Side-chain swaps in a minibinder against an aminoglycoside phosphotransferase

The target, an aminoglycoside phosphotransferase from Gongylonema pulchrum: MLKDPWKENYVATLILESGKNCTDAHLTVGAYGDEDIHFLLDFDMAYLGADEALYEKYRKDIRRESAHLNDDDYRQQRLKVLTLFMQIPNIYATKQLRERFEAQARQNIAKEITELSK

The starting binder, 93 residues long: SSPFFDDEEDYRRFLGMLAYIFRLLRDNGIDLEEAIDIMFAVLDLLAQKSIRTRERFHREVARHVYRNEGRSLREQARRLARFVKRLLRKYSQ

Co-folded model of the target and the binder:
């Protein structure tokens, strides 16, 4: 049985144990991060910046992943998370993924918040 | 936190794989935009597959990495980029 070459990988350990979901690059207007942690956090958030049609598919997938929550609890939890994204200066830490995804992600999130708030 | 994973262990394994691939490519001569495109393609493809399929993909990558341990990091990165692209085509069937 092959051991995973990345189970003891420094970068993966940083993500799993850091407890930080938000770095100085997220909190400062115009700042960027270029460290491994910044890219990995951005990849985790890349789905937010999908085009509208694909984002709608992802919303259904996310609801399915939370099948244990009733609709009201899901709505409250999702609204809380999405509202936090709208409050931070930068959803994406790196220049490369911010340029690619930030604007679309904010559009997607604003639209979902509006729909969840009805 | 990921919309595509209902199992924490599956998510951590997948993220660890992505981290390893990205770092190897970025640090060893692969164009940054190409490395990002490969990572996004892996995310997009595998997020919609079963846990069993993600495990198989993961094992194929791990086996490839171990087969190539003796090569320079630059050669490892070139080979891994090509191999992952080949896997993406295979799993798109």

The site is mostly helical. The binder's first two helices cover the target's hydrophobic Phe39, Leu40 and Phe43, which are bordered by charged Asp36, Asp44 and Arg100. Its opening loop lies against target Tyr47 and Tyr58, and its third helix meets the target's N-terminal stretch around Trp6.

All structures and outcomes here are computed, and none has been checked by experiment. Each mutant is built on and compared with the parent sequence, meaning the best design so far.

With R26K/L43S, the predicted complex seems far more tightly bound. Binder Lys26 keeps arginine's salt bridge to target Asp36. Binder Ser43 still touches target Phe43 and adds a hydrogen bond to its backbone, which a leucine side chain cannot make. Binder Leu15 and Leu18 also settle against target Leu40, so closer seating may contribute. Both swaps are carried forward.

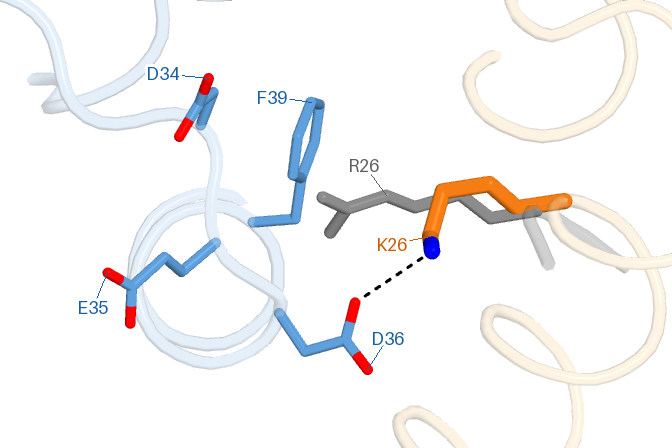
R26K beside target Asp36 and Phe39, with the old side chain gray, the new one orange and target residues blue. These views use one predicted model apiece and draw its polar contacts as dashes; the text goes by what most predictions agree on, which may be fewer bonds.

Given F40L/A62I, we would expect improved binding. Binder Leu40 gives up target Ala46, keeps Phe101 and adds Phe43, Leu97 and Arg100. Binder Ile62 extends alanine's reach to target Leu2 and Asp4. Either branched side chain may fit better, and the pair joins the parent sequence.

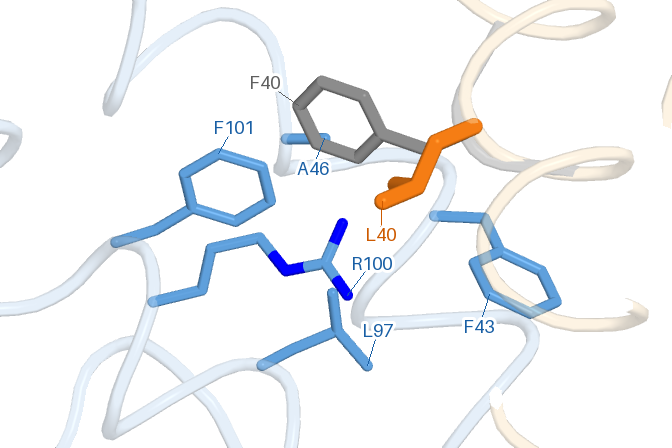
F40L among target Phe43, Leu97, Arg100 and Phe101.

The I62F/V65I mutant looks like a wash in the prediction. Binder Phe62 holds only target Leu2, letting go of Asp4, Pro5 and Trp6, and binder Ile65 loses valine's faint contact. This edge of the interface seems forgiving.

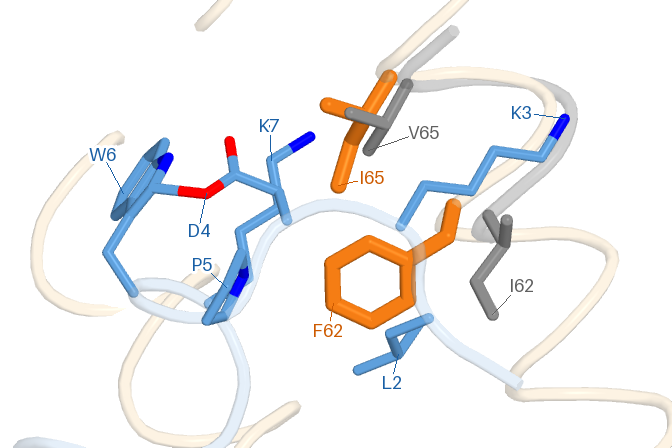
I62F/V65I along target Leu2 through Lys7.

Predicted binding after Y11A/F22Y is far worse than that of the parent sequence. Binder Ala11 loses tyrosine's hydrogen bond to target Asp44 and its packing against Leu16. Binder Tyr22 stays on target Phe39 and Phe43 and now meets Asp36. The lost anchor, a hydroxyl in greasy surroundings, or both could be responsible.

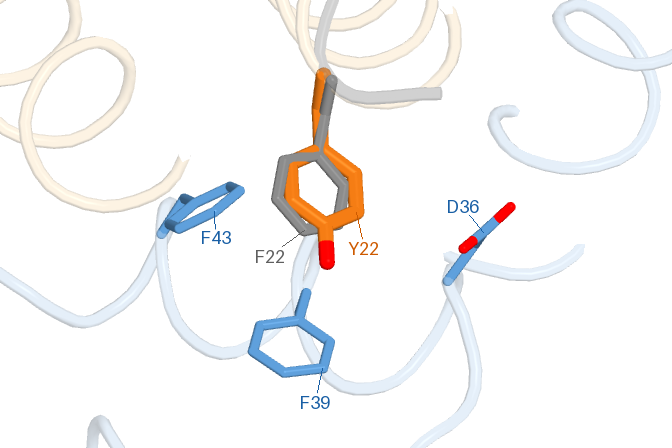
F22Y near target Asp36, Phe39 and Phe43.

Modeling suggests that, upon F4Y/I36V, the binder loses affinity. Its Tyr4 no longer touches target Tyr47 or Ile62, and its shorter Val36 falls away from target Gln96. Thinner packing at either place could explain the drop.

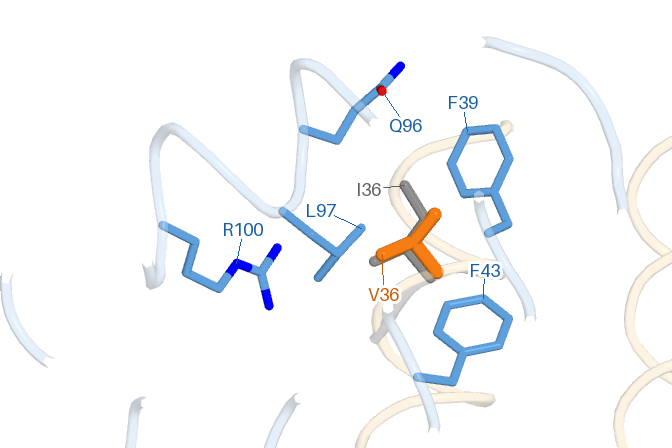
I36V near target Phe39, Gln96 and Leu97.

L15F/Y66R is expected to leave affinity intact. Binder Phe15 trades target Ala12 and Leu16 for Leu14 and Ser18. Binder Arg66 loses the ring's packing but preserves the hydrogen bond to the backbone of target Lys3. The parent sequence stays.

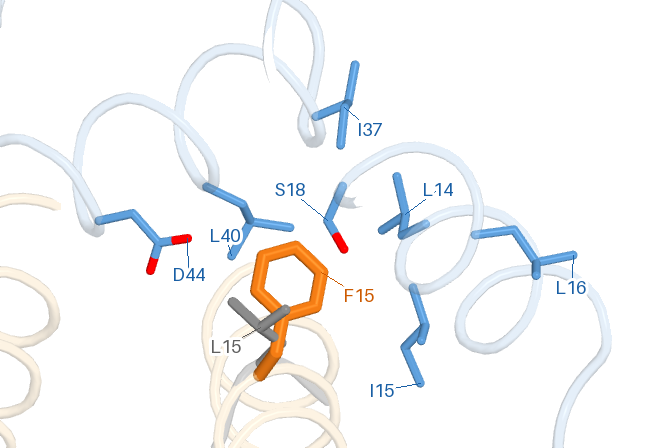
L15F among target Leu14, Ile15, Leu16, Ser18 and Leu40.

With R12V/M17L, the modeled complex seems just as tightly bound. Binder Val12 touches target Ile15 in place of Leu16, and binder Leu17 loses methionine's hold on target Trp6. Neither old contact appears essential.

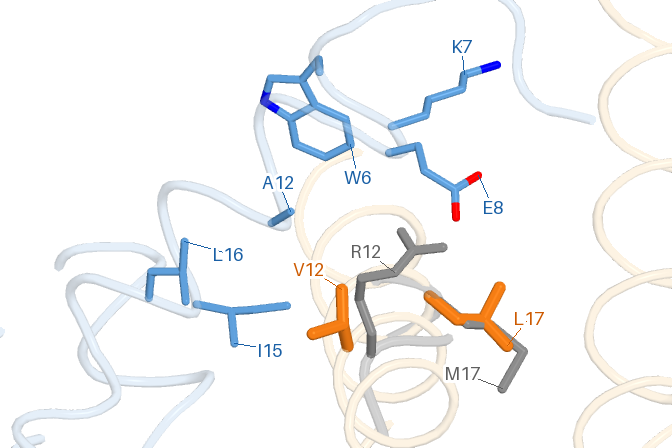
R12V/M17L near target Trp6, Ile15 and Leu16.

Given F4L/I62V, expected binding is essentially unaltered. Binder Leu4 keeps target Tyr47, Tyr58 and Ile62, suggesting that an aliphatic group can stand in for the ring. Binder Val62 drops target Asp4 but still covers Leu2, Pro5 and Trp6.

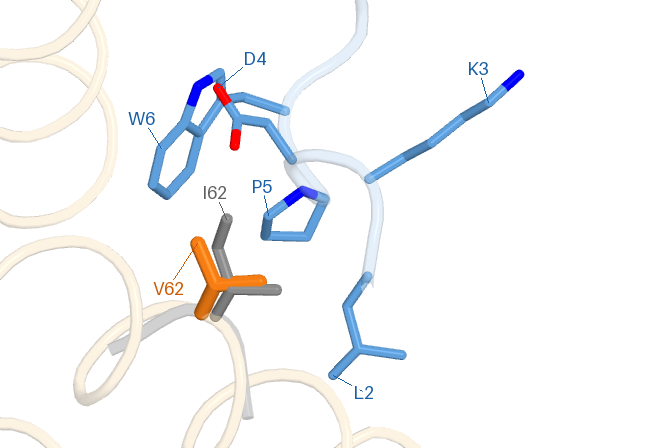
I62V along target Leu2 through Trp6.

The M17F/F22M mutant looks like a step backward in predicted binding. Binder Phe17 still meets target Trp6, and binder Met22 still meets target Phe39 and Phe43, so these contacts do not explain the loss. Flexible methionine may replace an aromatic ring poorly.

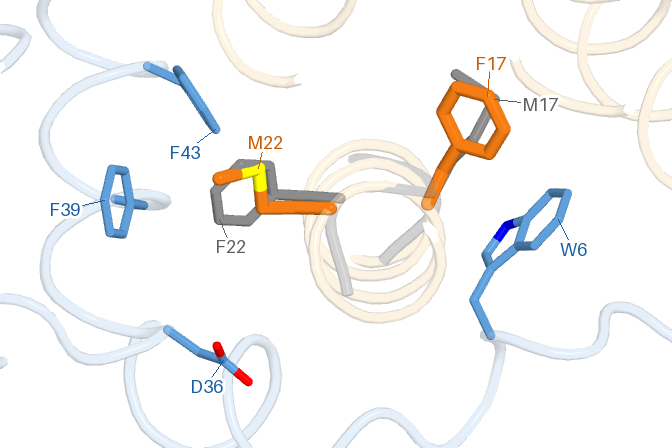
M17F/F22M with target Trp6, Phe39 and Phe43.

Computed binding after I51R/H58Y is on par with that of the parent sequence. Binder position 51 makes no lasting contact either way. Binder Tyr58 only grazes target Trp6, losing histidine's hydrogen bonds to it and Asp4. A new salt bridge from binder Arg13 to target Asp4 may compensate.

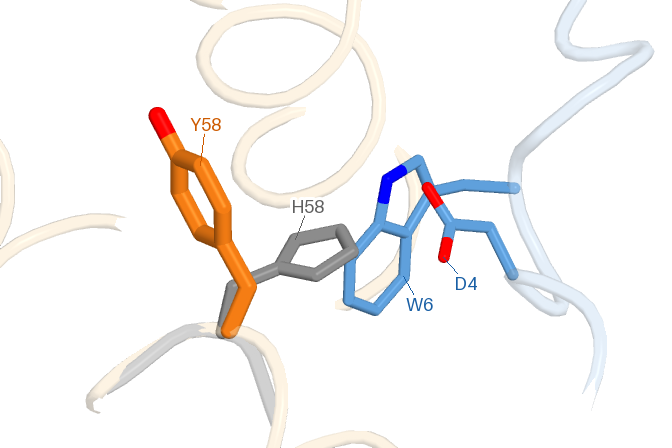
H58Y beside target Asp4 and Trp6.

Modeling suggests that, upon Y20M/A47I, the binder gains affinity. Its Met20 rests on target Trp6 as tyrosine does, while its Ile47 reaches target Tyr58, which alanine does not. That added hydrophobic contact is a plausible cause, though neither swap is tested alone. Both enter the parent sequence.

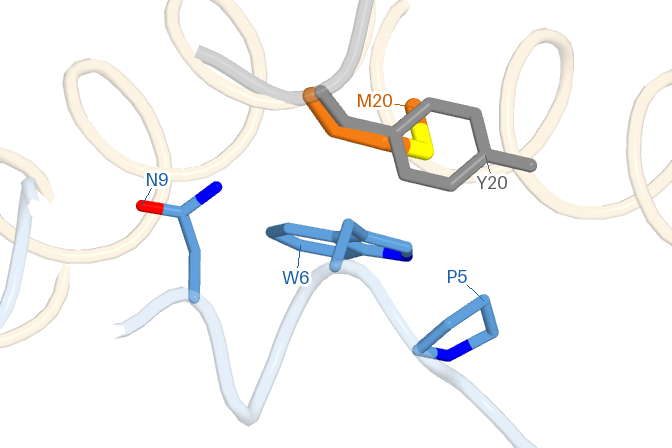
Y20M near target Pro5, Trp6 and Asn9.

F22Y/I47Y is expected to lower affinity. Binder Tyr47 adds hydrogen bonds to the backbone of target Phe43 and Asp44, but binder Ser43 loses its own bond there. Binder Tyr22 keeps its aromatic neighbors, perhaps at the cost of burying a hydroxyl. Extra hydrogen bonds need not mean a better interface.

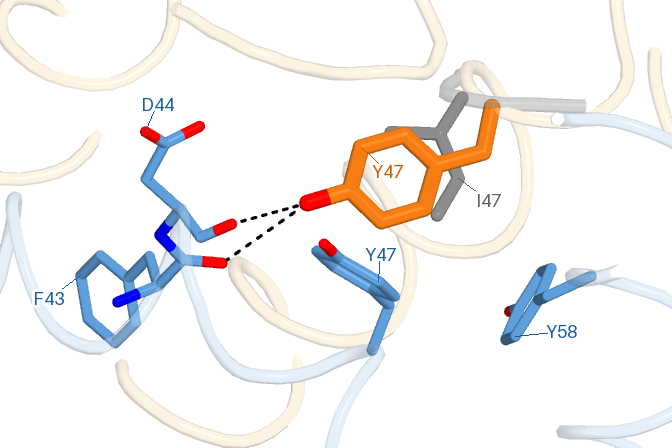
I47Y among target Phe43, Asp44, Tyr47 and Tyr58.

With L15A/D44N, the predicted complex seems about as tightly bound. Binder Ala15 lets go of target Leu16 and Leu40, while binder Asn44 maintains the hydrogen bond to target Tyr58. That bond apparently needs no charge.

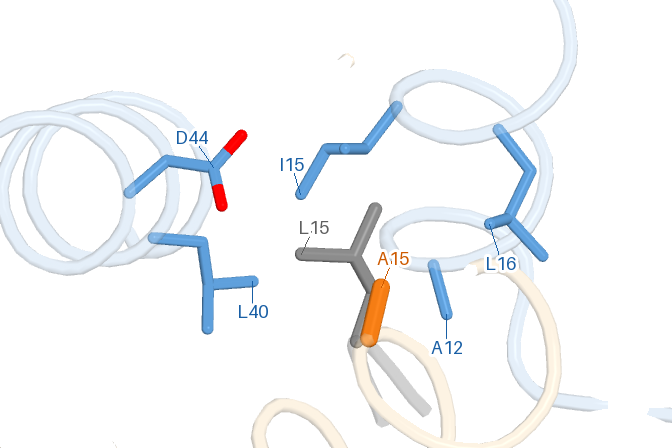
L15A near target Leu16 and Leu40.

Given F22L/I47E, we would expect diminished binding. Binder Leu22 loses target Phe39, and binder Glu47 leaves target Tyr58 and puts its negative charge near target Asp44. The whole binder shifts, plausibly through repulsion, lost aromatic packing or both.

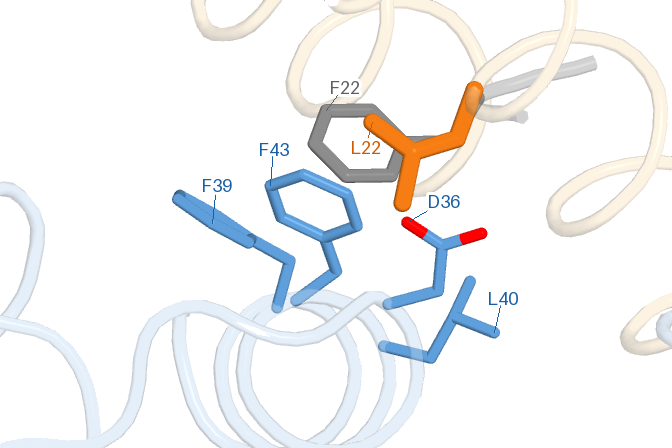
F22L among target Asp36, Phe39, Leu40 and Phe43.

The H58Y/Y66R mutant looks like a draw in the modeling. Binder Tyr58 touches target Trp6, whereas histidine has no stable contact in this parent sequence. Binder Arg66 retains only target Leu2 and loses tyrosine's hydrogen bonds to the target backbone. These changes may cancel, or simply matter little.

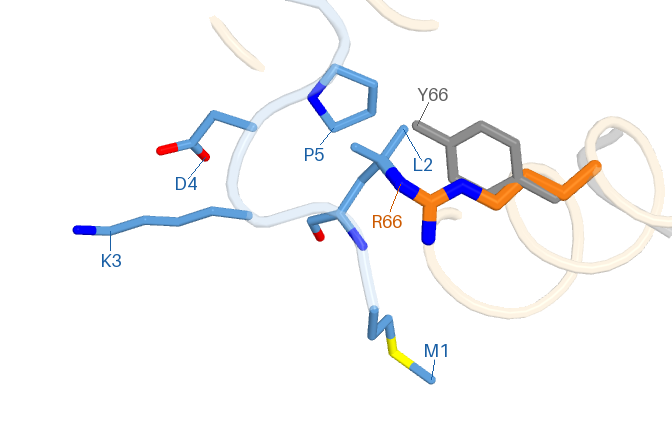
Y66R along target Met1 through Pro5.

Predicted binding after I62A/Y66R is level with that of the parent sequence. Binder Ala62 keeps only target Trp6, and binder Arg66 merely brushes target Lys3. Shedding so much contact without penalty suggests that the third helix contributes little here.

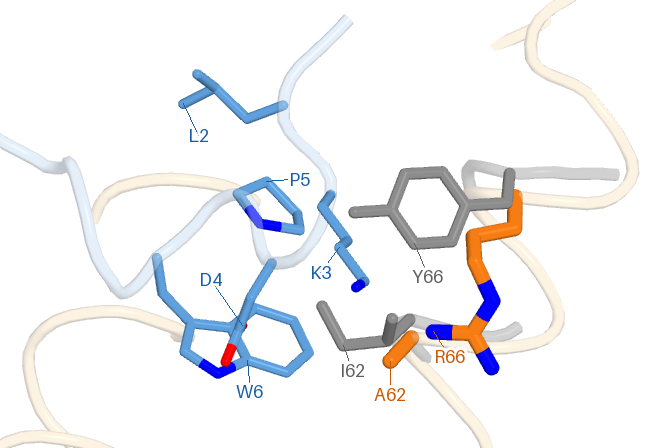
I62A/Y66R along target Leu2 through Trp6.

Modeling suggests that F4Y/M39I costs the binder affinity. Its Ile39 touches target Phe43 just as methionine does, but its Tyr4 again loses target Ile62. The tolerated leucine keeps that contact, hinting that binder position 4 prefers a wholly nonpolar side chain. Binder Ser43 also loses its hydrogen bond.

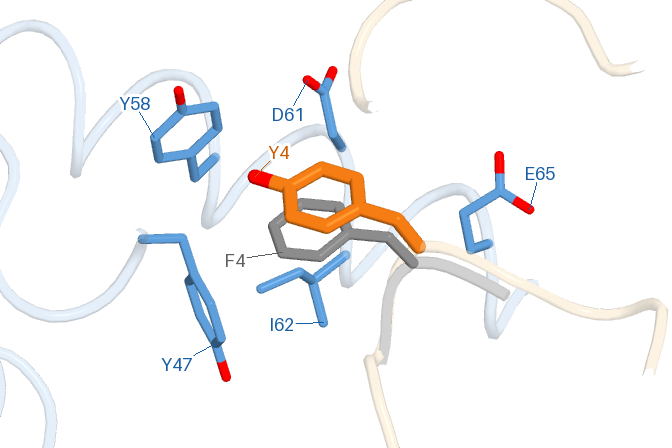
F4Y among target Tyr47, Tyr58, Asp61 and Ile62.

F22Y/H58L is expected to weaken binding. Binder position 58 has no persistent contact before or after, while binder Tyr22 meets target Asp36 as well as Phe39 and Phe43. Since other mutants tolerate losing His58 from the binder, the added hydroxyl is the likelier cause.

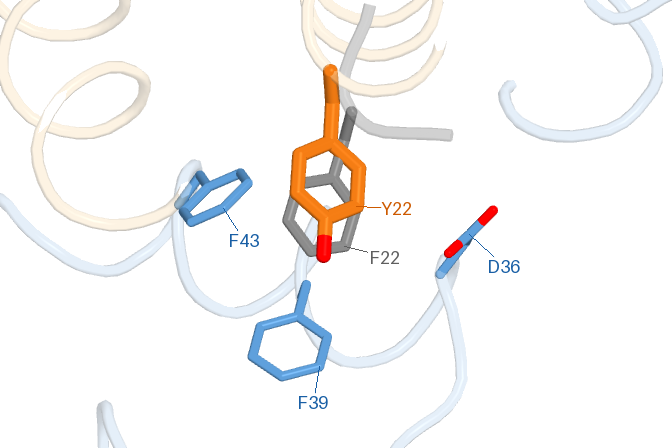
F22Y beside target Asp36, Phe39 and Phe43.

The best design carries Y20M/R26K/F40L/L43S/A47I/A62I and is predicted to bind far better than the start: SSPFFDDEEDYRRFLGMLAMIFRLLKDNGIDLEEAIDIMLAVSDLLIQKSIRTRERFHREVIRHVYRNEGRSLREQARRLARFVKRLLRKYSQ

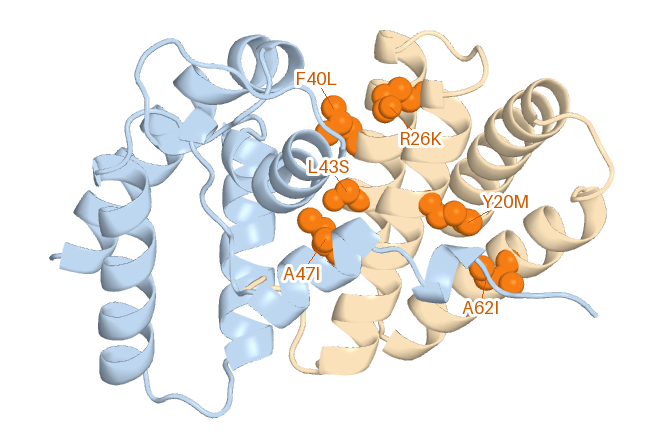
The final complex, with the target pale blue, the binder pale orange and side chains that differ from the start as orange spheres.

The predictions favor a binder that covers the target's hydrophobic helical face with well-fitted nonpolar groups: Phe22 against target Phe39 and Phe43, leucine at position 40 against target Leu97 and Phe101, isoleucine at 47 against target Tyr58, and phenylalanine or leucine at 4 against target Tyr47 and Ile62. Around these, they favor polar links from binder Tyr11 to target Asp44, binder Ser43 to the backbone of target Phe43, and binder Lys26 to target Asp36. Because the swaps come in pairs, each individual assignment is an inference.

Binder positions 12, 15, 58, 62 and 66 appear tolerant. The predictions disfavor every mutant that replaces binder Phe22, including those that also remove Tyr11 or put tyrosine or glutamate at 47, and both mutants with tyrosine at 4. Above all, they favor keeping the unadorned aromatic ring at binder position 22.